Q: A lone histidine, flanked by two isoleucines on a strand, marks the site on this target, a bacterial DUF5615 domain-containing protein.

The target sequence is: MKIRFQADVDLNHIIVKATLRRESLIDFQSAQTANLDSLSDLEVLAVAARLGRVLVSHDRKTMPLNFSEFITQTRSSGVIIIPQNISIRAAVEDIVLIWEASEAEEWINRIHILPL

The starting minibinder, 93 residues long, is: MTEEEKLRKKLAAELYVELQMVVSENARIVKKLIAQGDYGFAEFIRKEIEESEEFIKEIFPLEYNVTVAQVEKLIELIDKLEDSKDEFKRKQQ

A model of the two together, with the target as the first chain:
Amino acid sequence: MKIRFQADVDLNHIIVKATLRRESLIDFQSAQTANLDSLSDLEVLAVAARLGRVLVSHDRKTMPLNFSEFITQTRSSGVIIIPQNISIRAAVEDIVLIWEASEAEEWINRIHILPL
Amino acid sequence: MTEEEKLRKKLAAELYVELQMVVSENARIVKKLIAQGDYGFAEFIRKEIEESEEFIKEIFPLEYNVTVAQVEKLIELIDKLEDSKDEFKRKQQ
Repeated sequence: MKIRFQADVDLNHIIVKATLRRESLIDFQSAQTANLDSLSDLEVLAVAARLGRVLVSHDRKTMPLNFSEFITQTRSSGVIIIPQNISIRAAVEDIVLIWEASEAEEWINRIHILPL
Repeated sequence: MTEEEKLRKKLAAELYVELQMVVSENARIVKKLIAQGDYGFAEFIRKEIEESEEFIKEIFPLEYNVTVAQVEKLIELIDKLEDSKDEFKRKQQ
């Protein structure tokens, strides 16, 4: 199946918009649409997992530890971490490549830090 | 599940995620080495990444009781990739 993405609250919204402009077939849900405001990292992981979406976040500091705790009990559809210091262009190119080159099934309990 | 088993599973999950993070970092190092023309070292690291990816698939989905041997293997794989990352840094001086 094709990957579906979930933006975390902290993700720069320009990344979401530029990704959809680059490839309109990508399903990239906003944090607002998923009602992620005020949720903890574990709650955000739960929403993304329930929706079958790869979570895309800027949180390199706490998300990996929270992800490790989450997957002891529940399967995650995966996490992509985008460091704040990479360009929007590089982030968008890598997200599109992931979508083109991999399947949702490969991302179960997987975490990856960009750039590729 | 016993308290020992719960703690071991928690440790294994942390190492499993850490292994994936260090694989990501080493994949980037391989690209840099190829760009520098150091194909031997790039291939060495690529094989370590392949070994790590195979074990990640083997212990997926990490829902079962994790053995001490599996925890030790996770540590071994992380150590290999960290050593390779350290060697790369030394070569850049």

What kind of evidence is there on how they fit together?

A: All structures and binding outcomes here are computed, and none is measured. Each trial makes substitutions in the parent, meaning the best binder so far.

Q: The first trial changes Gln20 to Ile and Glu63 to Gln. Gln20, on the binder's first helix, hydrogen-bonds to the backbone of target Asn109 and Ile111, while Glu63, in a loop, forms a salt bridge with target Arg75. Does the pair strengthen the binder's hold?

A: No, predicted binding gets far weaker. The variant has no reliable pose, so its contacts are unknown. An isoleucine side chain cannot form hydrogen bonds, which is a plausible cause, though removing the charge at 63 may contribute.

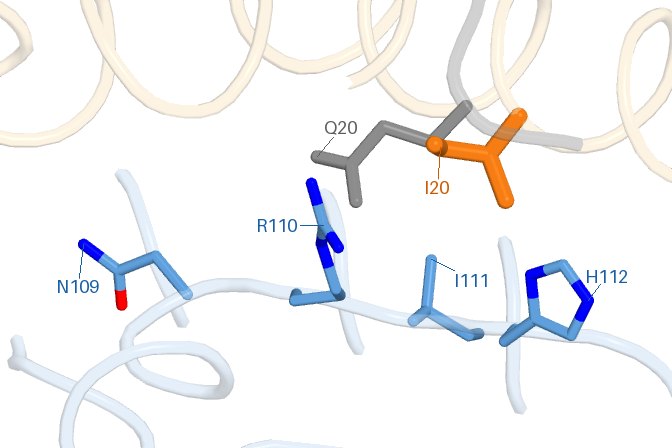
Gln20 to Ile, with the old side chain in gray, the new one in orange, and target Asn109, Arg110, Ile111 and His112 in blue. Here and below, any dashes link polar atoms that lie close in one sampled model; only those that persist from model to model count as bonds in the text.

Q: Next come Gln20 to His, at that same strand contact, and Leu62 to Met, where the second-helix leucine only grazes target Ile71. Is this predicted to be the better binder?

A: No, it is predicted to be far worse. His20 rests against target Arg110 and Ile111 without the backbone hydrogen bonds, and Met62 makes no lasting contact. Binder Tyr16 and Tyr64 gain bonds to target Asn109, but the salt bridge to target Arg75 goes. Polarity alone seems a poor replacement for glutamine's geometry.

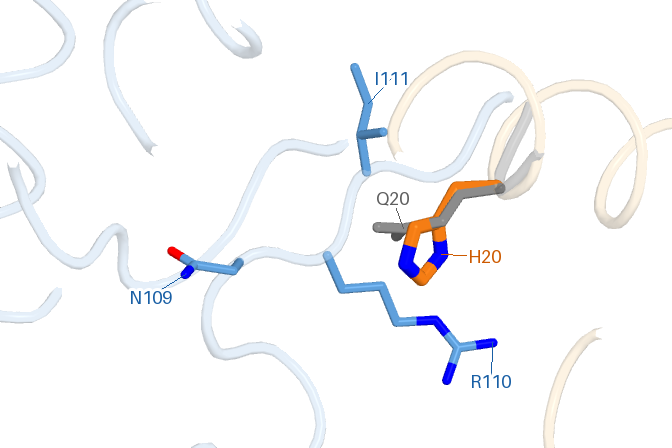
Gln20 to His, beside target Asn109, Arg110 and Ile111.

Q: On the first helix, Lys9 bonds to the backbone of target Thr72, and Ser24 bonds to target His112. Would Lys9 to Gln with Ser24 to Val be preferred over the parent?

A: No, the parent is expected to bind far better. Gln9 keeps its bond, but Val24 merely touches the histidine, and binder Glu25 loses its salt bridge to target Arg60. The missing hydroxyl is a likely cause, though it is not tested alone.

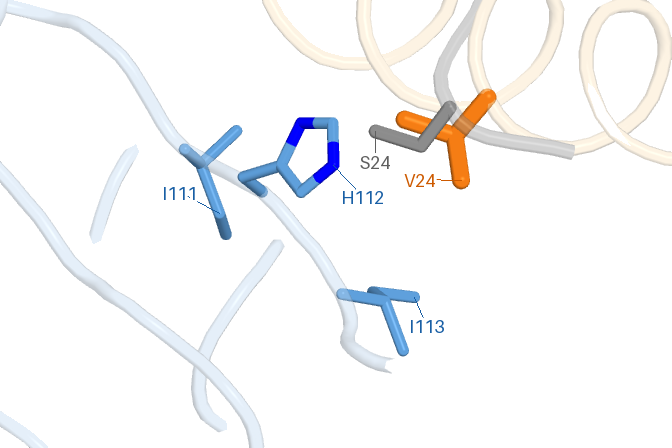
Ser24 to Val, beside target Ile111, His112 and Ile113.

Q: On the same helix, Glu18 has no stable target contact, while Arg28 lies against target Pro115 and bonds to its backbone. How would you classify Glu18 to Gln with Arg28 to Tyr?

A: As strongly affinity-enhancing in the prediction, so both carry forward in a new parent. Gln18 stays off the target, Tyr28 lies against the proline, and binder Ser24 gains a bond to the backbone of target Ile113. Aromatic rings stack well on proline, which may explain the gain, but a contribution from Gln18 cannot be excluded.

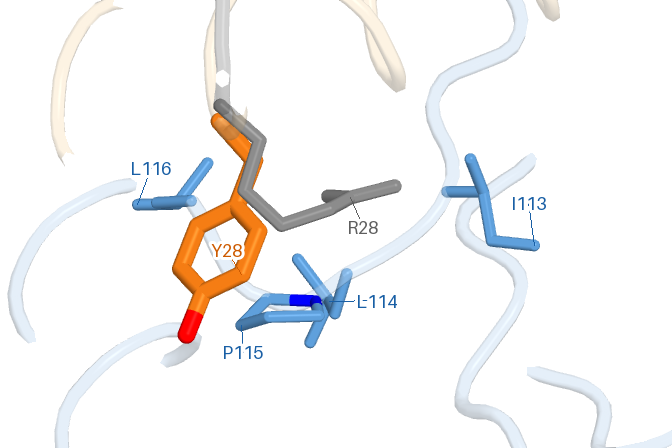
Arg28 to Tyr, beside target Ile113, Leu114, Pro115 and Leu116.

Q: Glu14, on the first helix, touches target Leu65, and Asp79, on the third, has no steady partner on the target. Does Glu14 to Gln with Asp79 to Asn tighten the hold?

A: No, modelled binding stays roughly where it is, and the parent is kept. Gln14 still touches the leucine and Asn79 remains uninvolved, so neither charge appears important.

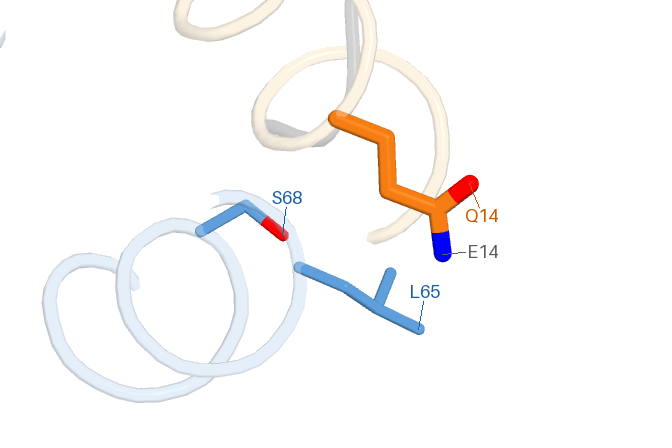
Glu14 to Gln, beside target Leu65 and Ser68.

Q: Ser24 now touches target His112 and Ile113, bonding to the latter's backbone, and the binder's loop residue Tyr64 leans on target Thr72. Is Ser24 to Gln with Tyr64 to Phe predicted to bind better?

A: No, it is predicted worse. Gln24 bonds to target His112 and the backbone of Ile111 and Ile113, and Phe64 meets target Ile71. However, binder Ala13, Val17 and Gln20 each lose a contact. The longer side chain may win its bonds by unseating the rest of the helix.

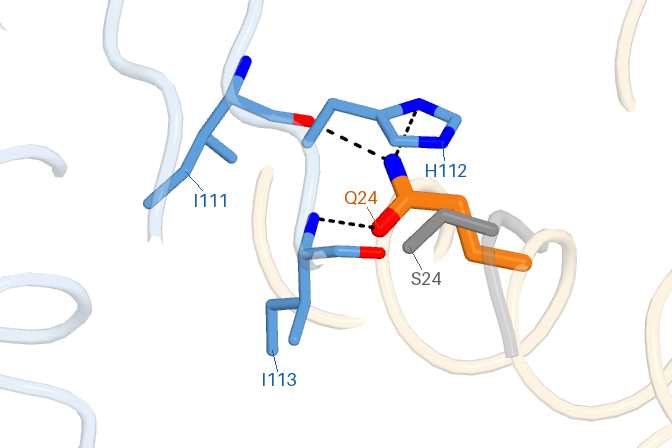
Ser24 to Gln, beside target Ile111, His112 and Ile113.

Q: Ala13, on the first helix, sits against target Ser68. Would Ala13 to Gln, with Tyr64 to Ser at the loop's contact with target Thr72, be preferred over the parent?

A: No, the parent's computed binding is far better. Gln13 touches target Thr72 instead of Ser68, and Ser64 has no stable contact. Glutamine may be too large for a spot where two helices pass closely, and losing the ring could add to the cost.

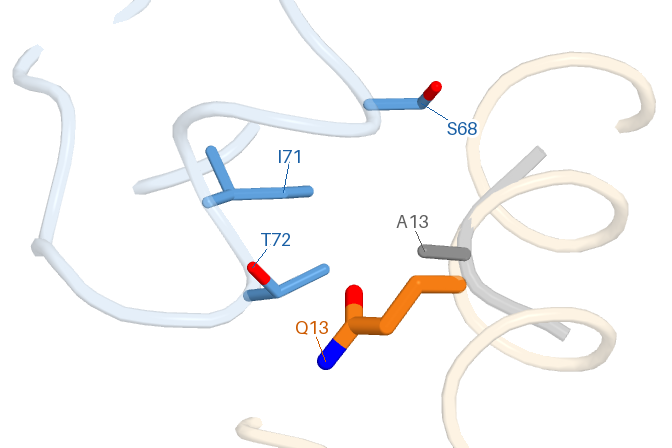
Ala13 to Gln, beside target Ser68, Ile71 and Thr72.

Q: Val17, midway along the first helix, nestles among target Pro64, Phe67, Ser68 and Ile111. How does Val17 to Ile classify when paired with Tyr64 to Asn in the loop?

A: As neutral for predicted affinity, so the parent stays. Ile17 keeps those neighbours and adds target Ile71, while Asn64 lets go of the target. The patch seems to accept a slightly larger branched residue, although a gain there could be masking a loss in the loop.

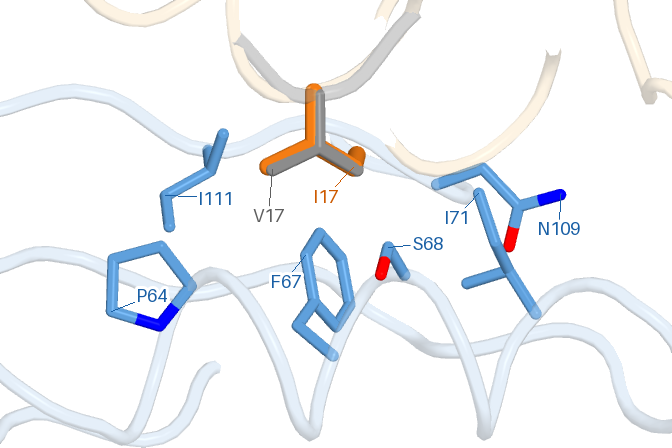
Val17 to Ile, among target Pro64, Phe67, Ser68, Ile71 and Ile111.

Q: Asp38, in a loop, makes no lasting target contact. Pro61, on the second helix, touches target Arg75 and bonds through its backbone to target Asn109. Does Asp38 to Asn with Pro61 to Lys strengthen binding?

A: Yes, predicted binding strengthens, and this becomes the parent. Neither new residue holds the target, but binder Tyr16 gains a bond to the backbone of target Asn109, and binder Tyr28 reaches target Leu116. Replacing proline might let the binder settle differently, or the more positive charge might help. The contacts do not decide it.

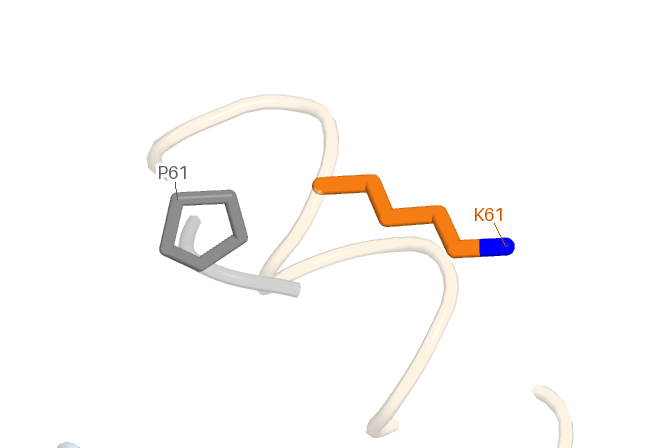
Pro61 to Lys, with the old binder laid onto the new pose and no target residue near enough to draw.

Q: Binder Phe60, on the second helix, rests on target Ile108 and Asn109. Is Phe60 to Met, with Glu14 to Gln beside target Leu65, predicted to be better?

A: No, it is predicted comparable and is not kept. Gln14 retains the leucine contact, while Met60 only brushes its two neighbours. Close packing there is apparently not essential.

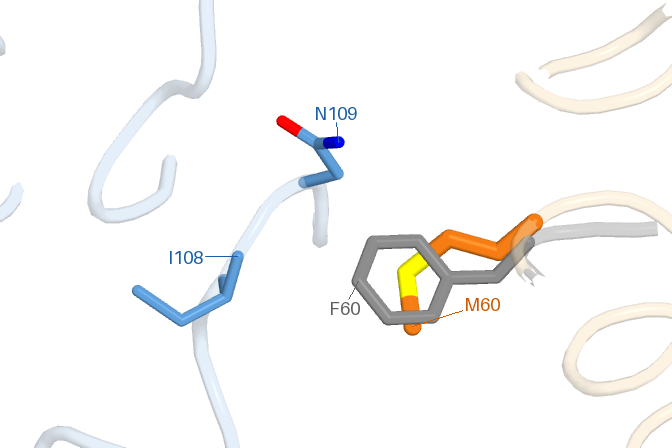
Phe60 to Met, beside target Ile108 and Asn109.

Q: In this parent Lys9 touches target Thr72, and Glu53, on the second helix, forms a salt bridge with target Arg110. Would Lys9 to Arg with Glu53 to Asp be preferred?

A: No, neither design is expected to bind better, so the parent stands. Arg9 adds a bond to the threonine's backbone and Asp53 keeps the salt bridge. Both preserve charge, which probably explains why little changes.

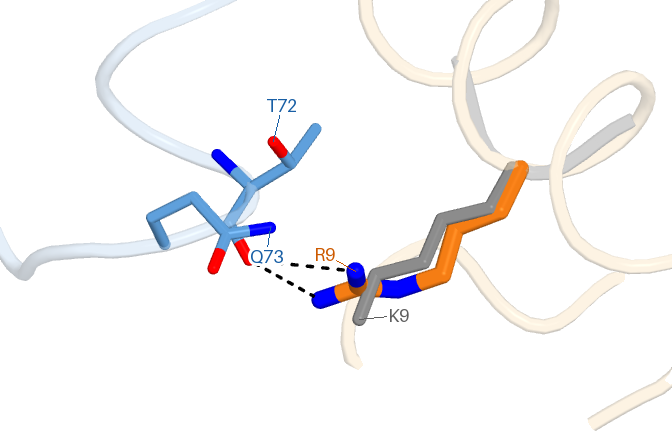
Lys9 to Arg, beside target Thr72 and Gln73.

Q: Gln20 now bonds to target Arg110 as well as the backbone on either side. Tyr64 touches target Ile71 and Thr72 and bonds to Asn109. How would you classify Gln20 to Leu with Tyr64 to Thr?

A: As affinity-reducing, by prediction. Leu20 touches target Arg110 and Ile111 without hydrogen bonds, Thr64 disengages, and binder Val17 loses target Ile111. This again suggests that the glutamine's amide matters, though the lost tyrosine may share the blame.

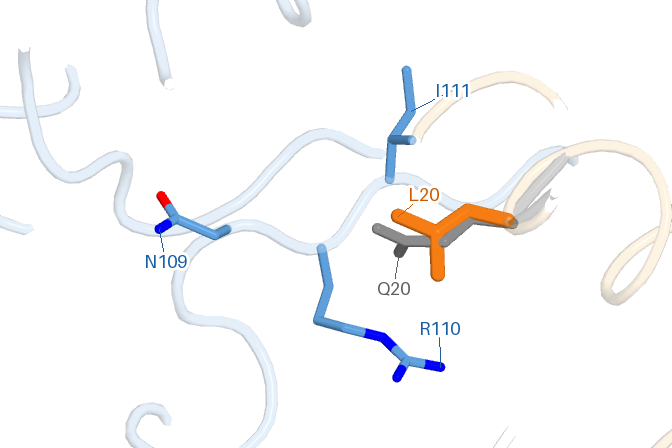
Gln20 to Leu, beside target Asn109, Arg110 and Ile111.

Q: Take Glu14 to Thr, next to target Leu65, with Val17 to Met, in the patch around target Phe67. Do they improve the hold?

A: No, computed binding gets far weaker. Thr14 leaves the leucine and just skims target Ser68. Met17 keeps target Pro64 and Ile111 but loses Phe67 and Ser68, and binder Tyr28 and Tyr64 each lose a contact. A long, flexible chain probably fits the patch less well than a compact branched one, and shortening residue 14 may also hurt.

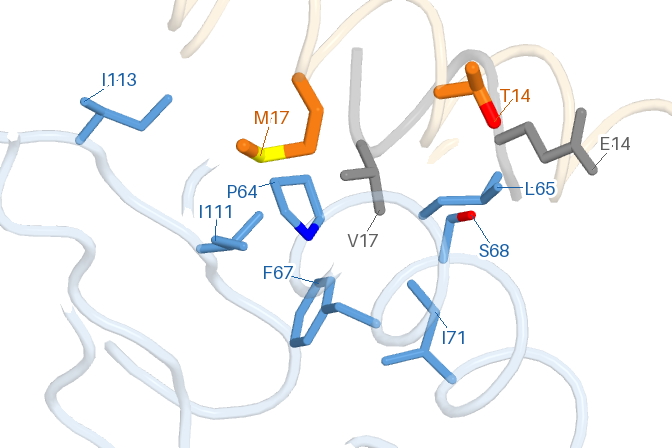
Val17 to Met and Glu14 to Thr, with target Pro64, Leu65, Phe67, Ser68 and Ile111.

Q: What about Ala13 to Gln with Glu14 to Ser, where the old residues touch target Ser68 and Leu65 respectively? Is that the better binder?

A: No, it is predicted worse. Gln13 bonds to the backbone of target Ile71 and touches Ile71 and Thr72, while Ser14 hardly reaches target Ser68. Binder Val17 loses target Pro64 and Ile111, and binder Ser24 loses its bond to target His112. Bulk at 13 may be displacing the helix.

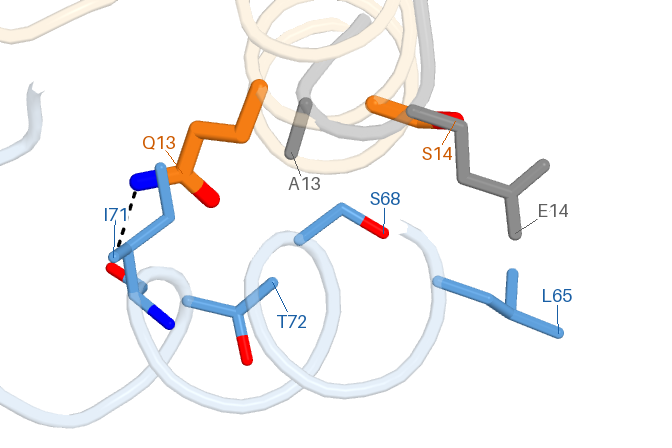
Ala13 to Gln and Glu14 to Ser, with target Leu65, Ser68, Ile71 and Thr72.

Q: Tyr28 covers target Pro115 and Leu116, and Tyr64 spans target Ile71, Thr72 and Asn109. Would Tyr28 to Arg with Tyr64 to Phe be preferred over the parent?

A: No, the parent is modelled to bind better. Arg28 keeps only the proline, and Phe64 only the isoleucine. That fits a benefit from the ring at 28, the hydroxyl at 64, or both.

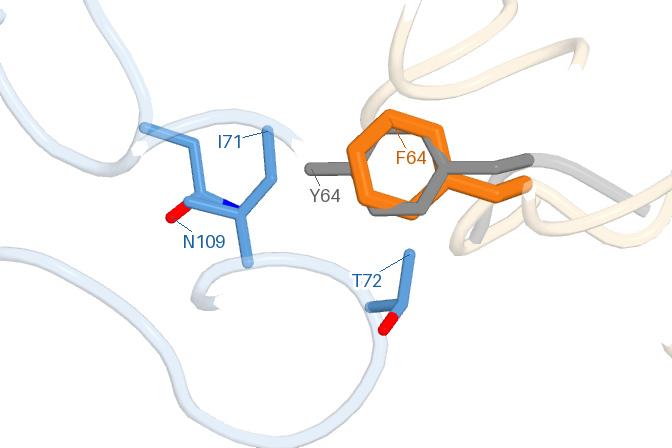
Tyr64 to Phe, beside target Ile71, Thr72 and Asn109.

Q: Lys31, on the first helix, bonds to the backbone of target Leu116. How does Lys31 to Thr classify alongside Tyr64 to Arg, at that same loop contact?

A: As affinity-reducing in the prediction. Thr31 scarcely meets the leucine, Arg64 finds no steady partner, and binder Tyr16 loses its bond to target Asn109. Leu116 ends the target chain, so a long, positive lysine may suit its terminal carboxylate, though the two substitutions are not separated.

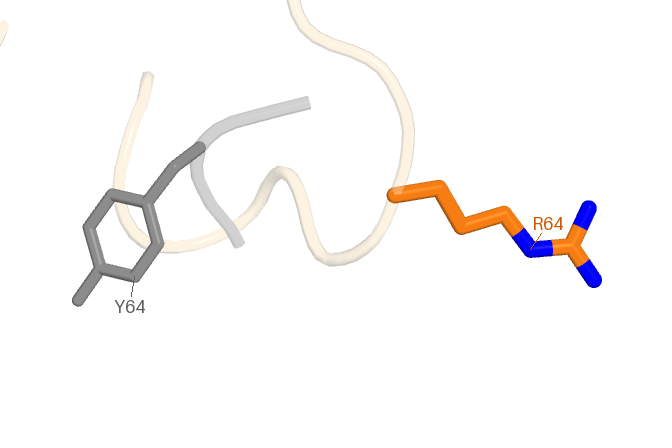
Tyr64 to Arg, with the old binder laid onto the new pose and no target residue near enough to draw.

Q: Which design is best overall?

A: The one carrying Glu18 to Gln, Arg28 to Tyr, Asp38 to Asn and Pro61 to Lys. It is predicted to bind far better than the start, with a confidently modelled interface.

Its sequence is: MTEEEKLRKKLAAELYVQLQMVVSENAYIVKKLIAQGNYGFAEFIRKEIEESEEFIKEIFKLEYNVTVAQVEKLIELIDKLEDSKDEFKRKQQ

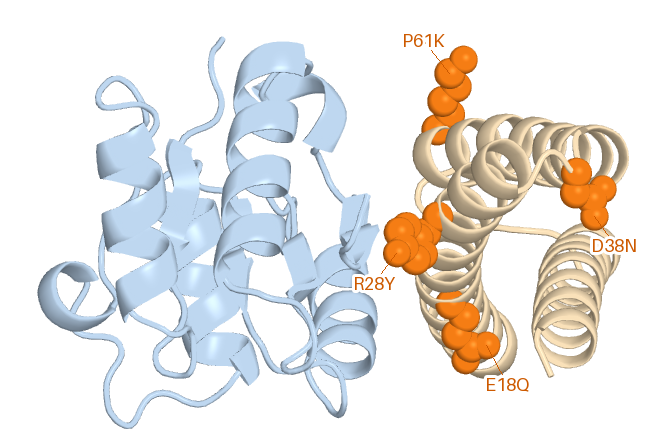
The whole final complex, with the target pale blue, the binder pale orange, and side chains that differ from the start as orange spheres.

Q: What does this target want from a binder?

A: The predictions favor a helix lying along both the target's helix around Ser68 and its strand around His112. Because the substitutions come in pairs, each position's preference is an inference. Facing the target helix, the binder does best with a small Ala13, a residue at 14 long enough to reach target Leu65, and valine or isoleucine at 17. Along the strand, it does best with the hydrogen bonds of Gln20 and a small, polar Ser24. Tyrosine at 28 and lysine at 31 suit the target's tail.

Binder Tyr16, Met21 and Tyr64 add packing, and acidic residues at 25 and 53 pair with target Arg60 and Arg110, though positions 16, 21 and 25 are never varied. The predictions disfavor replacing Gln20, enlarging 13 or 24, shortening 14 and placing methionine at 17, and no variant lacking Tyr64 improves on its parent. An extra hydrogen bond does not appear to pay when it costs packing along the rest of the helix.